Changes to a minibinder against PqqD

The target was PqqD from Derxia, a peptide chaperone in pyrroloquinoline quinone biosynthesis. The site spanned helices, loops and a short stretch of strand, mixing hydrophobic and acidic side chains.

Target sequence: MTAIHTTEAPFVDPPRLVAPLRLRWEAAEESYVLVHPDGPIRLNASAGAILARCDGTLPEHIIVAQLEEQFDARDIADEVRGFLLTAHDEGWIV

Starting minibinder, 94 residues: SDELLEALIRAGARAIVRRGRNPEDVIERMARFSDEMPEELIEHLRRRIRERGMTPEEYAERLAARGNLFALFAVSGEFIERLRRLIEELRAEQ

Predicted starting complex, target first:
């Protein structure tokens, strides 16, 4: 099986936030915060929405479908995959 | 000025033109996900760029090559208009 980290291919396993990172919703700012050992990192809406679904249970295509419905959007698969690859490079997900 | 944001705009425009995508469709999708990138996220990315020994341009090109990731990190309405103008300029030069 080709390793997913060397291509633009979809993730093989459902993406999952890497411990000890946690995602926290902050209602006052209406945004997610990534709780990181180096300090909190506030996320913009799209990044937060994607990471909120990175719980190890949702394959990439299901994440895409859910976001397309939530944002009334189409054809965002490339953008979601690009974010997931970037989040992996940052060490946020596996 | 913000070197990373400028690099992201330029890389995004080049990627859209290079891939031959319909700019209006891409821009509309970006507008649905656009919101301002929080300062904390910008600072995190700047730190990661320094840690990797990259220029903002190199980092932005890497993100853009993964699809329209730019729209998922933080594109405001002002950036979308700048992106549109730059795409038009790049196409006129071809």
């Amino acid at each position: 099986m080709t390793a997913i980290h060397t291509t633009e291919a979809p993730f093989v396993d459902p993406p999952r936030l890497v411990a000890p990172l946690r995602l926290r919703w902050e209602a006052a700012e209406e945004s997610y915060v990534l709780v990181h050992p180096d300090g909190p990192i506030r996320l913009n809406a799209s990044a937060g929405a994607i990471l909120a679904r990175c719980d190890g249970t949702l394959p990439e295509h299901i994440i895409v479908a859910q976001l397309e419905e939530q944002f009334d959007a189409r054809d965002i698969a490339d953008e979601v995959r690009g974010f997931l690859l970037t989040a992996h490079d940052e060490g946020w997900i596996v | 000025s913000d070197e990373l944001l400028e690099a992201l705009i330029r890389a995004g425009a080049r990627a859209i033109v290079r891939r031959g995508r319909n700019p209006e469709d891409v821009i509309e999708r970006m507008a649905r996900f656009s919101d301002e990138m929080p300062e904390e996220l910008i600072e995190h990315l700047r730190r990661r760029i320094r840690e990797r020994g990259m220029t903002p341009e190199e980092y932005a090109e890497r993100l853009a090559a993964r699809g329209n990731l730019f729209a998922l990190f933080a594109v405001s309405g002002e950036f979308i208009e700048r992106l549109r103008r730059l795409i038009e300029e790049l196409r006129a030069e071809q």

Every structure and binding effect described here was computed, not measured. Each step modified the template, meaning the best design so far. Changed residues always belong to the binder, and their contact partners to the target.

The first step combined p.Asp35Trp and p.His44Tyr. Loop residue Asp35 lay against target Asn44 and Ala45, while His44, in helix 3, touched Ile41 and Trp92 and hydrogen-bonded to Glu90. This binder was a weaker predicted hit than the template. Tyr44 kept those partners, but Trp35 lost a hydrogen bond to the Ala45 backbone, possibly the costlier difference.

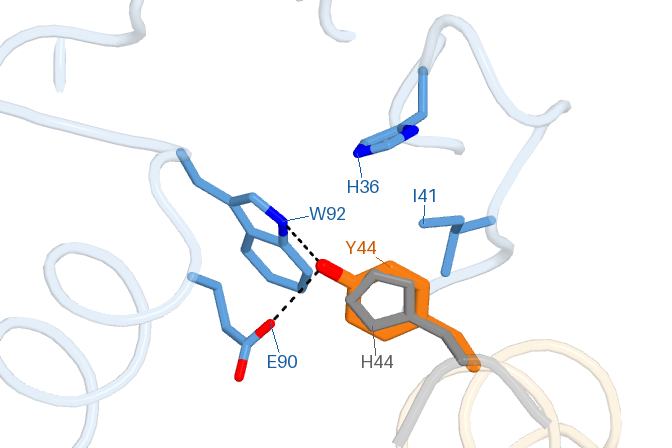
The p.His44Tyr change, old side chain gray and new orange, with target Ile41, Glu90 and Trp92 in blue. Throughout, dashed lines are the polar contacts of just the one model drawn; the discussion ignores those that don't recur across predictions.

Next came p.Pro38Trp, p.Arg52Tyr, p.Leu72Gln and p.Phe73Thr. Loop residue Pro38 rested on target Arg42, Leu43 and Asn44, Arg52 paired with Glu90, and the other two, in helix 5, grazed Asn44. The modelled complex was far less stable. No reliable pose emerged, leaving the cause open.

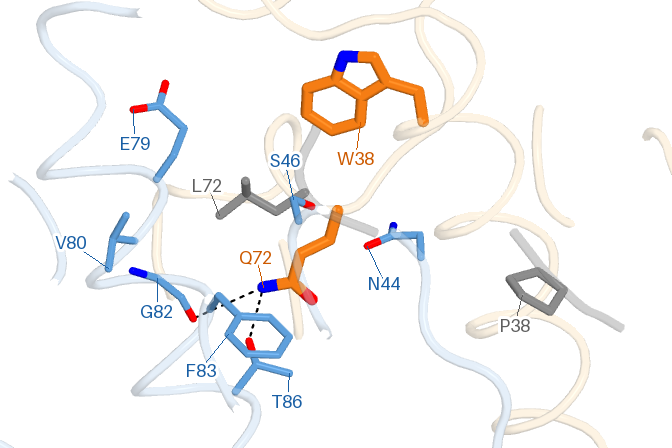
Changes p.Leu72Gln and p.Pro38Trp, with target Asn44, Glu79 and Phe83.

The third step made p.Arg32Asp, p.Leu41Pro, p.Asn68Glu and p.Phe73Tyr. The original residues contacted target Asp72, Ile41, Glu79 and, faintly, Asn44, respectively. There was reason to expect much weaker binding. The variant could not be placed with confidence, but new carboxylates facing an acidic surface and a proline within helix 3 were plausible liabilities.

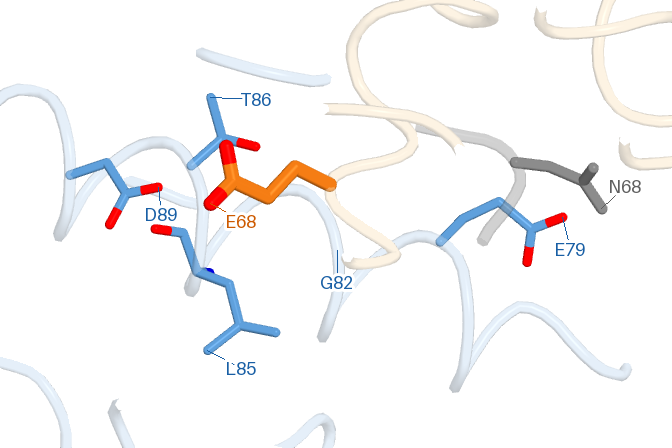
The p.Asn68Glu change overlaid on the earlier pose, with target Glu79, Gly82 and Thr86.

Then p.His44Phe was paired with p.Leu69Asn. His44 sat against target Ile41, Glu90 and Trp92; Leu69, in helix 5, only brushed Glu79. This binder was a stronger predicted hit and became the template. Phe44 lay against all three of histidine's partners without the Glu90 hydrogen bond, and Asn69 hydrogen-bonded to Thr86 and the Gly82 backbone. Either the more hydrophobic ring or the new amide could have helped.

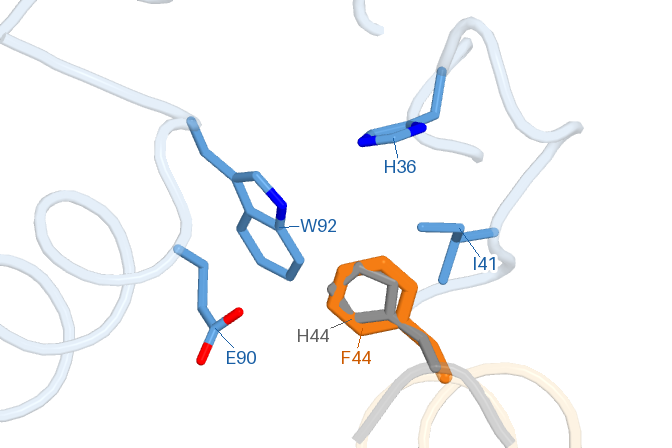
The p.His44Phe change, with target His36, Ile41, Glu90 and Trp92.

The fifth step tried p.Asp35Leu and p.Leu63Gln. Asp35 now hydrogen-bonded to target Asn44, Ala45 and Ser46, and Leu63, in helix 4, leaned on Thr86. The resulting complex was computed to be less stable. Gln63 hydrogen-bonded to Thr86, but Leu35 scarcely reached Asn44. Aspartate is well suited to capping the start of a helix, and losing that role probably hurt.

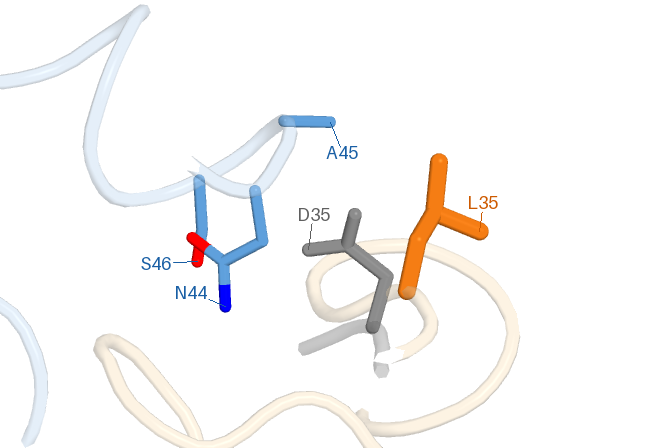
The p.Asp35Leu change, with target Asn44, Ala45 and Ser46.

Next were p.Phe44Pro and p.Ala65Asp. Phe44 covered target Ile41, Glu90 and Trp92, whereas Ala65, in helix 4, had no lasting partner. Binding was expected to be much weaker. There was no dependable pose, though proline would both remove the aromatic ring and probably distort helix 3.

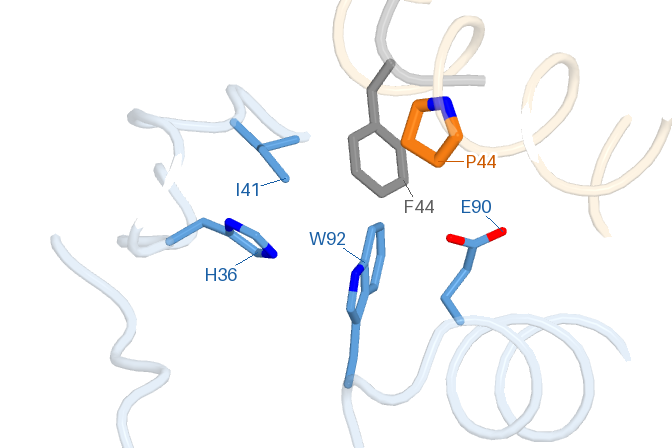
The p.Phe44Pro change, with target Ile41, Glu90 and Trp92.

The seventh step joined p.Met37Ser to p.Asn69Pro. Loop residue Met37 skimmed target Asn44, and Asn69 bonded to Gly82 and Thr86. The binder was a weaker predicted hit. Ser37 remained marginal, while Pro69 held no persistent contact, suggesting that the amide's hydrogen bonds had mattered.

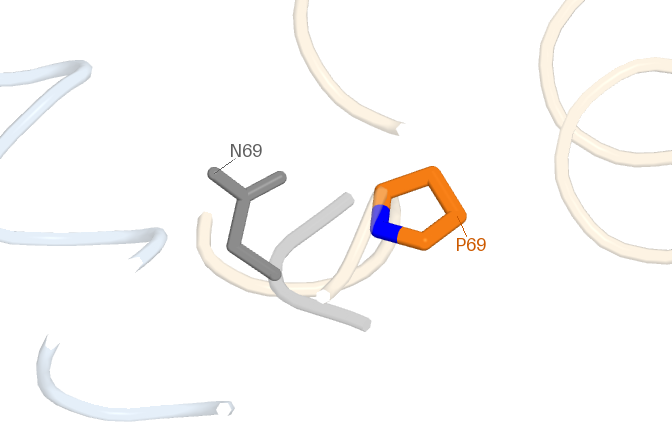
The p.Asn69Pro change, with the old binder overlaid on the new pose and no target residue near enough to draw.

Both p.Asn68Tyr and p.Leu72Gln fell in helix 5. Asn68 lightly touched target Asp78 and Glu79; Leu72 lay on Glu79 and Phe83, its backbone bonding to Asn44 and Ser46. Following these changes, the modelled complex was less stable. Tyr68 stayed peripheral, Gln72 only grazed Asn44, and binder Phe73 also left Phe83. Uncovering that target ring was a likely cost.

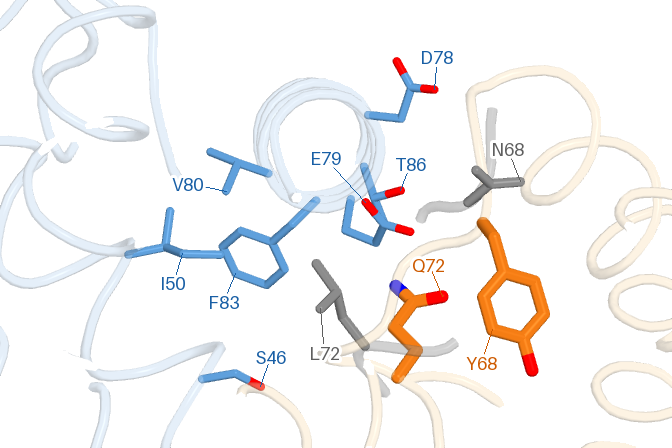
Changes p.Leu72Gln and p.Asn68Tyr, with target Ser46, Glu79 and Phe83.

The ninth step brought p.Phe33Trp and p.Arg66Lys. Phe33, in helix 2, nestled among target Ser46, Ile50, Leu67, Phe71, Ile76, Glu79 and Val80. Arg66, in helix 4, touched Leu85 and formed a salt bridge with Asp89. Binding was expected to be neither stronger nor weaker, so the template stayed. Trp33 kept most of the pocket and Lys66 kept the bridge, apparently preserving the relevant chemistry.

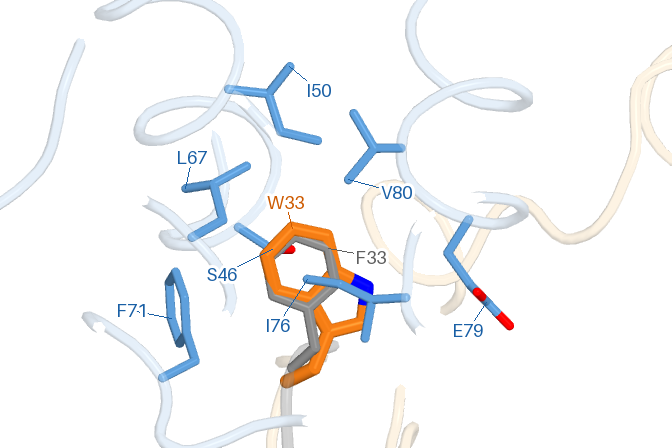
The p.Phe33Trp change, with target Ile50, Leu67, Phe71 and Ile76.

Then came p.Val26Tyr and p.Phe33Ser, both in helix 2. Val26 had no regular partner, while Phe33 filled that largely hydrophobic pocket. This binder was a far weaker predicted hit. Tyr26 merely brushed target Glu79, Ser33 lost the pocket, and binder Arg32 lost its bridge to Asp72. Serine was presumably too small and polar to anchor the helix.

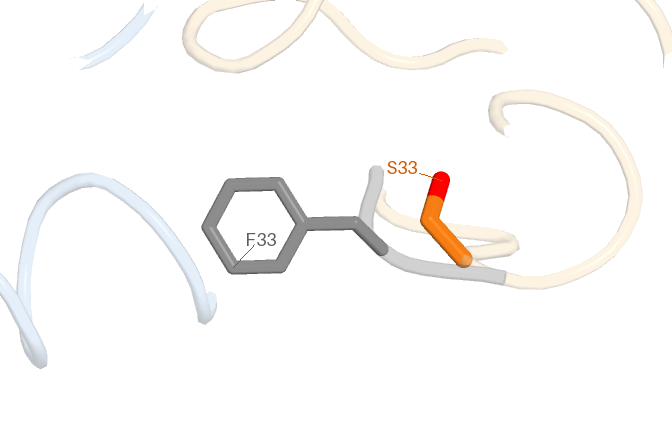
The p.Phe33Ser change, with the old binder superposed on the new pose and no target residue within drawing range.

The eleventh step combined p.Arg32Tyr, p.Pro38Asn, p.Phe44Met and p.Arg48Ala. The arginines paired with target Asp72 and Glu90, respectively, Pro38 lay along Arg42 to Asn44, and Phe44 covered Ile41 and Trp92. The computed complex was far less stable. Without a trustworthy pose, I could only suspect the combined loss of salt bridges and packing.

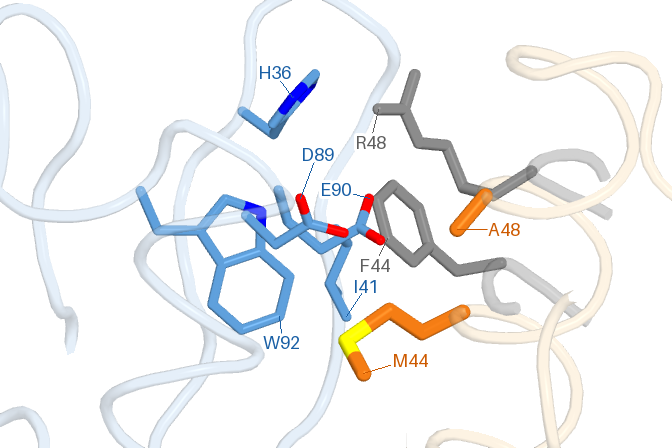
Changes p.Phe44Met and p.Arg48Ala, with target Ile41, Glu90 and Trp92.

Next, p.Glu36Pro accompanied p.Arg66Tyr. Loop residue Glu36 just reached target Asn44, and Arg66 contacted Leu85 and Asp89. There was reason to expect stronger binding, and both changes entered the template. Tyr66 spread over Glu8, Leu85, Thr86 and Asp89, hydrogen-bonding to the aspartate, while Pro36 added no contact. Broader packing, a stiffer loop or both may have contributed.

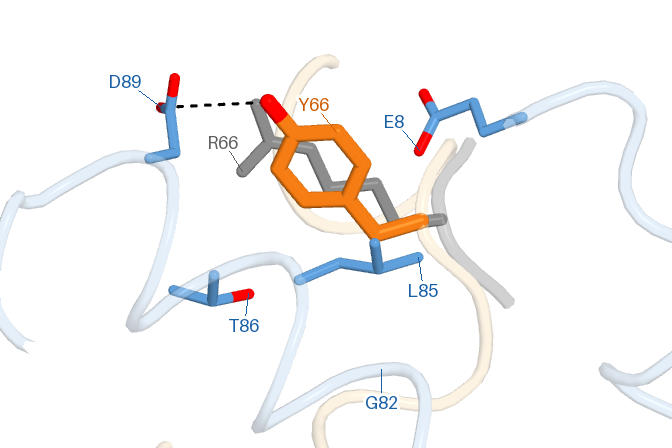
The p.Arg66Tyr change, with target Glu8, Leu85, Thr86 and Asp89.

The thirteenth step made p.Pro38Val and p.Leu41Met. Pro38 followed target Arg42 to Asn44, and Leu41 sat against Ile41, Leu43 and Trp92. The binder was a far weaker predicted hit. Its placement was uncertain, but since both replacements were nonpolar, shape or loop geometry probably mattered beyond hydrophobicity.

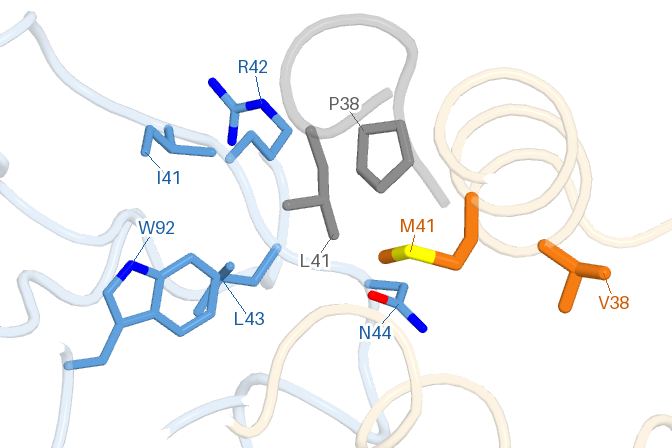
Changes p.Leu41Met and p.Pro38Val overlaid on the earlier pose, with target Ile41 to Asn44 and Trp92.

Then followed p.Asp35Asn, p.Tyr66Ala, p.Leu72Phe and p.Ile80Val. Asp35 bonded to target Asn44 through Ser46, Tyr66 covered the Leu85 patch, Leu72 touched Phe83, and Ile80, in helix 6, had no consistent contact. The modelled complex was far less stable. Asn35 hydrogen-bonded only to Ala45, and Ala66 touched only Leu85. Those losses likely outweighed Phe72's added contact with Thr86; Val80 remained uninvolved.

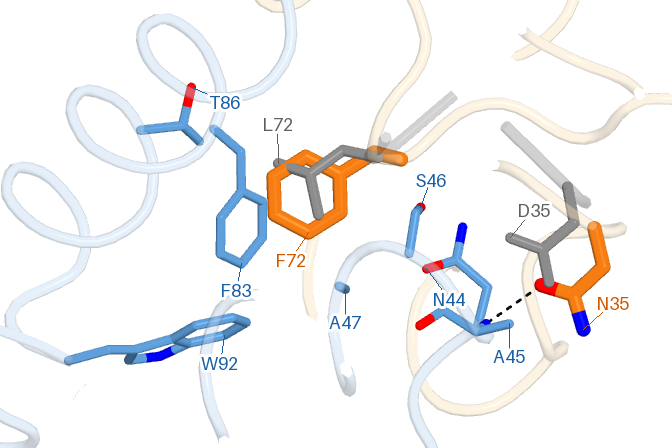
Changes p.Asp35Asn and p.Leu72Phe, with target Asn44, Ala45, Ser46 and Phe83.

The fifteenth step paired p.Phe33Gln with p.Leu41Tyr. Phe33 occupied its pocket, and Leu41 contacted target Ile41, Leu43 and Trp92. Much weaker binding was expected. Gln33 only skimmed Ile76, and Tyr41 lost Leu43, suggesting that these more polar replacements fitted the hydrophobic surfaces poorly.

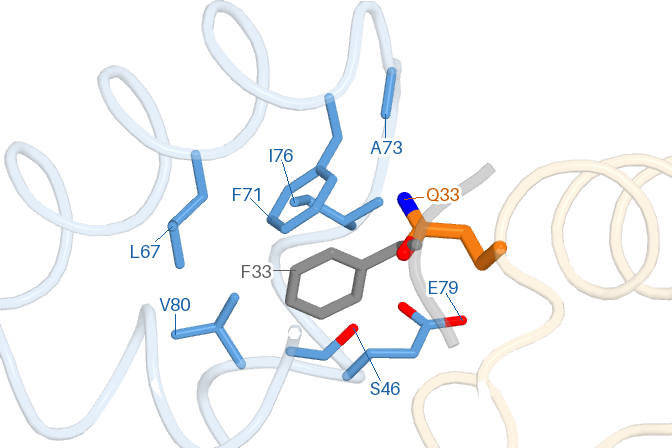
The p.Phe33Gln change, with target Leu67, Phe71, Ile76 and Val80.

Next came p.Arg32Trp, p.Leu63Phe, p.Tyr66Leu and p.Asn69Asp. Arg32 paired with target Asp72, Leu63 and Asn69 contacted Thr86, and Tyr66 bonded to Asp89. This binder was a far weaker predicted hit. Phe63 retained Thr86, but Trp32 disengaged, Leu66 kept only Leu85, and Asp69 sat close to Glu79. Lost polar bonds and charge repulsion could both have been responsible.

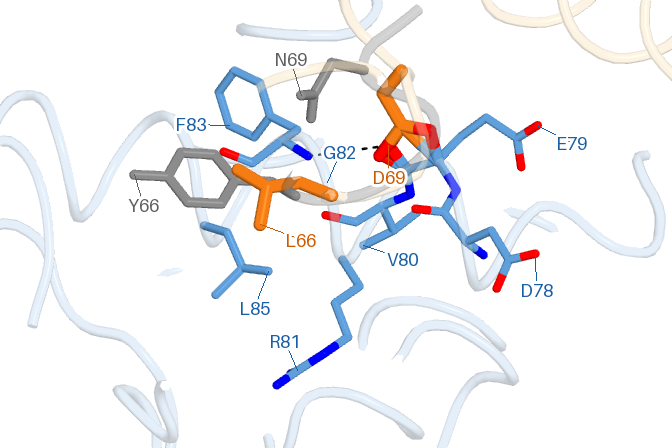
Changes p.Tyr66Leu and p.Asn69Asp, with target Glu79, Gly82 and Leu85.

The seventeenth step introduced p.Arg32Lys, p.Ser34Gly, p.Leu63Val and p.Ala71Phe. Arg32 bridged to target Asp72, loop residue Ser34 grazed Ser46, Leu63 rested on Thr86, and Ala71 lacked a stable partner. The computed complex was more stable, and this design became the template. Lys32 kept the bridge and added a hydrogen bond to the Asp72 backbone, while binder Asn69 gained contact with Phe83. The other new residues touched the target only lightly, and binder Tyr59 lost its bond to Glu90, so the contacts did not clearly explain the gain.

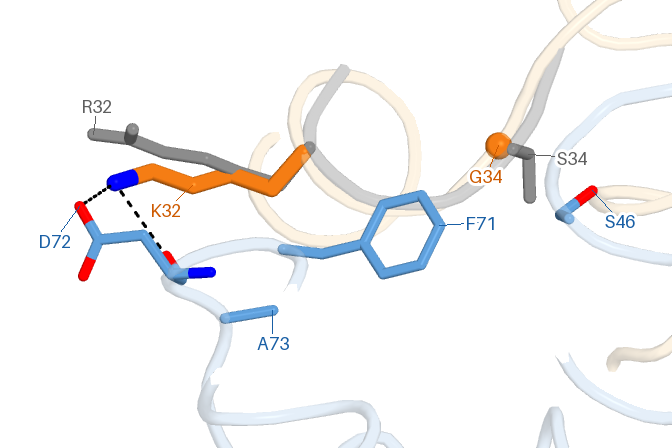
Changes p.Arg32Lys and p.Ser34Gly, with target Ser46, Asp72 and Ala73.

Then p.Leu5Val was combined with p.Phe33Leu. Leu5, in helix 1, made no sustained contact, while Phe33 filled the pocket. There was reason to expect weaker binding. Val5 stayed uninvolved, Leu33 reached only target Phe71 and Ile76, and binder Asp35 lost hydrogen bonds to Asn44 and Ser46. Leucine probably underfilled the pocket, unsettling the adjacent loop.

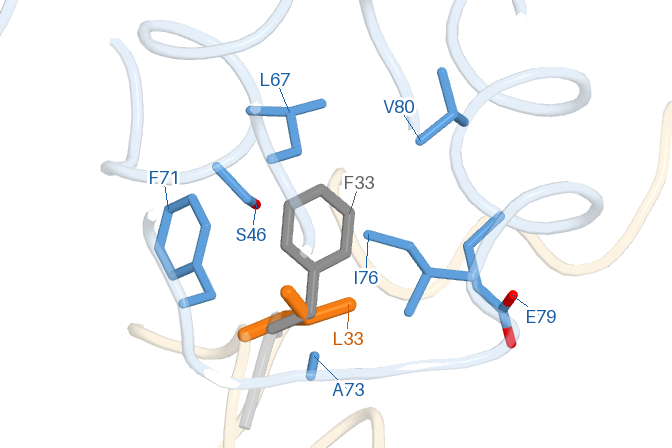
The p.Phe33Leu change, with target Leu67, Phe71, Ile76 and Val80.

The best design came from the seventeenth step and was predicted to bind far better than the start, with a confidently modelled interface. It carried p.Arg32Lys, p.Ser34Gly, p.Glu36Pro, p.His44Phe, p.Leu63Val, p.Arg66Tyr, p.Leu69Asn and p.Ala71Phe.

Final sequence: SDELLEALIRAGARAIVRRGRNPEDVIERMAKFGDPMPEELIEFLRRRIRERGMTPEEYAERVAAYGNNFFLFAVSGEFIERLRRLIEELRAEQ

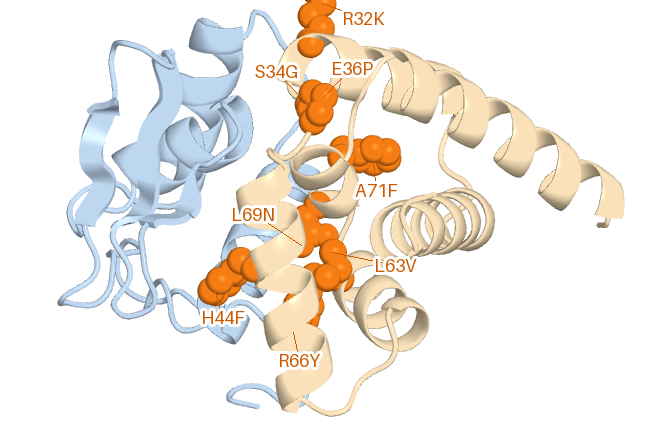
The whole final complex, target pale blue and binder pale orange, with side chains that differ from the start as orange spheres.

Because changes always came in groups, the preferences at individual positions remained inferences. The predictions favored a large aromatic at binder position 33 for the pocket around target Ile50, Leu67 and Phe71, and aspartate at 35 to hydrogen-bond with target Asn44 through Ser46. They also favored binder Pro38, Leu41 and Phe44 over the target surface from Ile41 to Asn44 and Trp92, and a hydrophobic residue at 72 against target Phe83. Binder Tyr66 and Asn69 supplied both packing and hydrogen bonds along the target helix from Gly82 to Asp89, while basic residues at 21, 29, 32, 48, 52 and 62 matched the target's carboxylates.

The predictions disfavored designs with smaller or polar residues at binder position 33, replacements for Asp35 or Pro38, prolines at helical positions 41, 44 or 69, or acidic side chains facing target Asp72 and Glu79.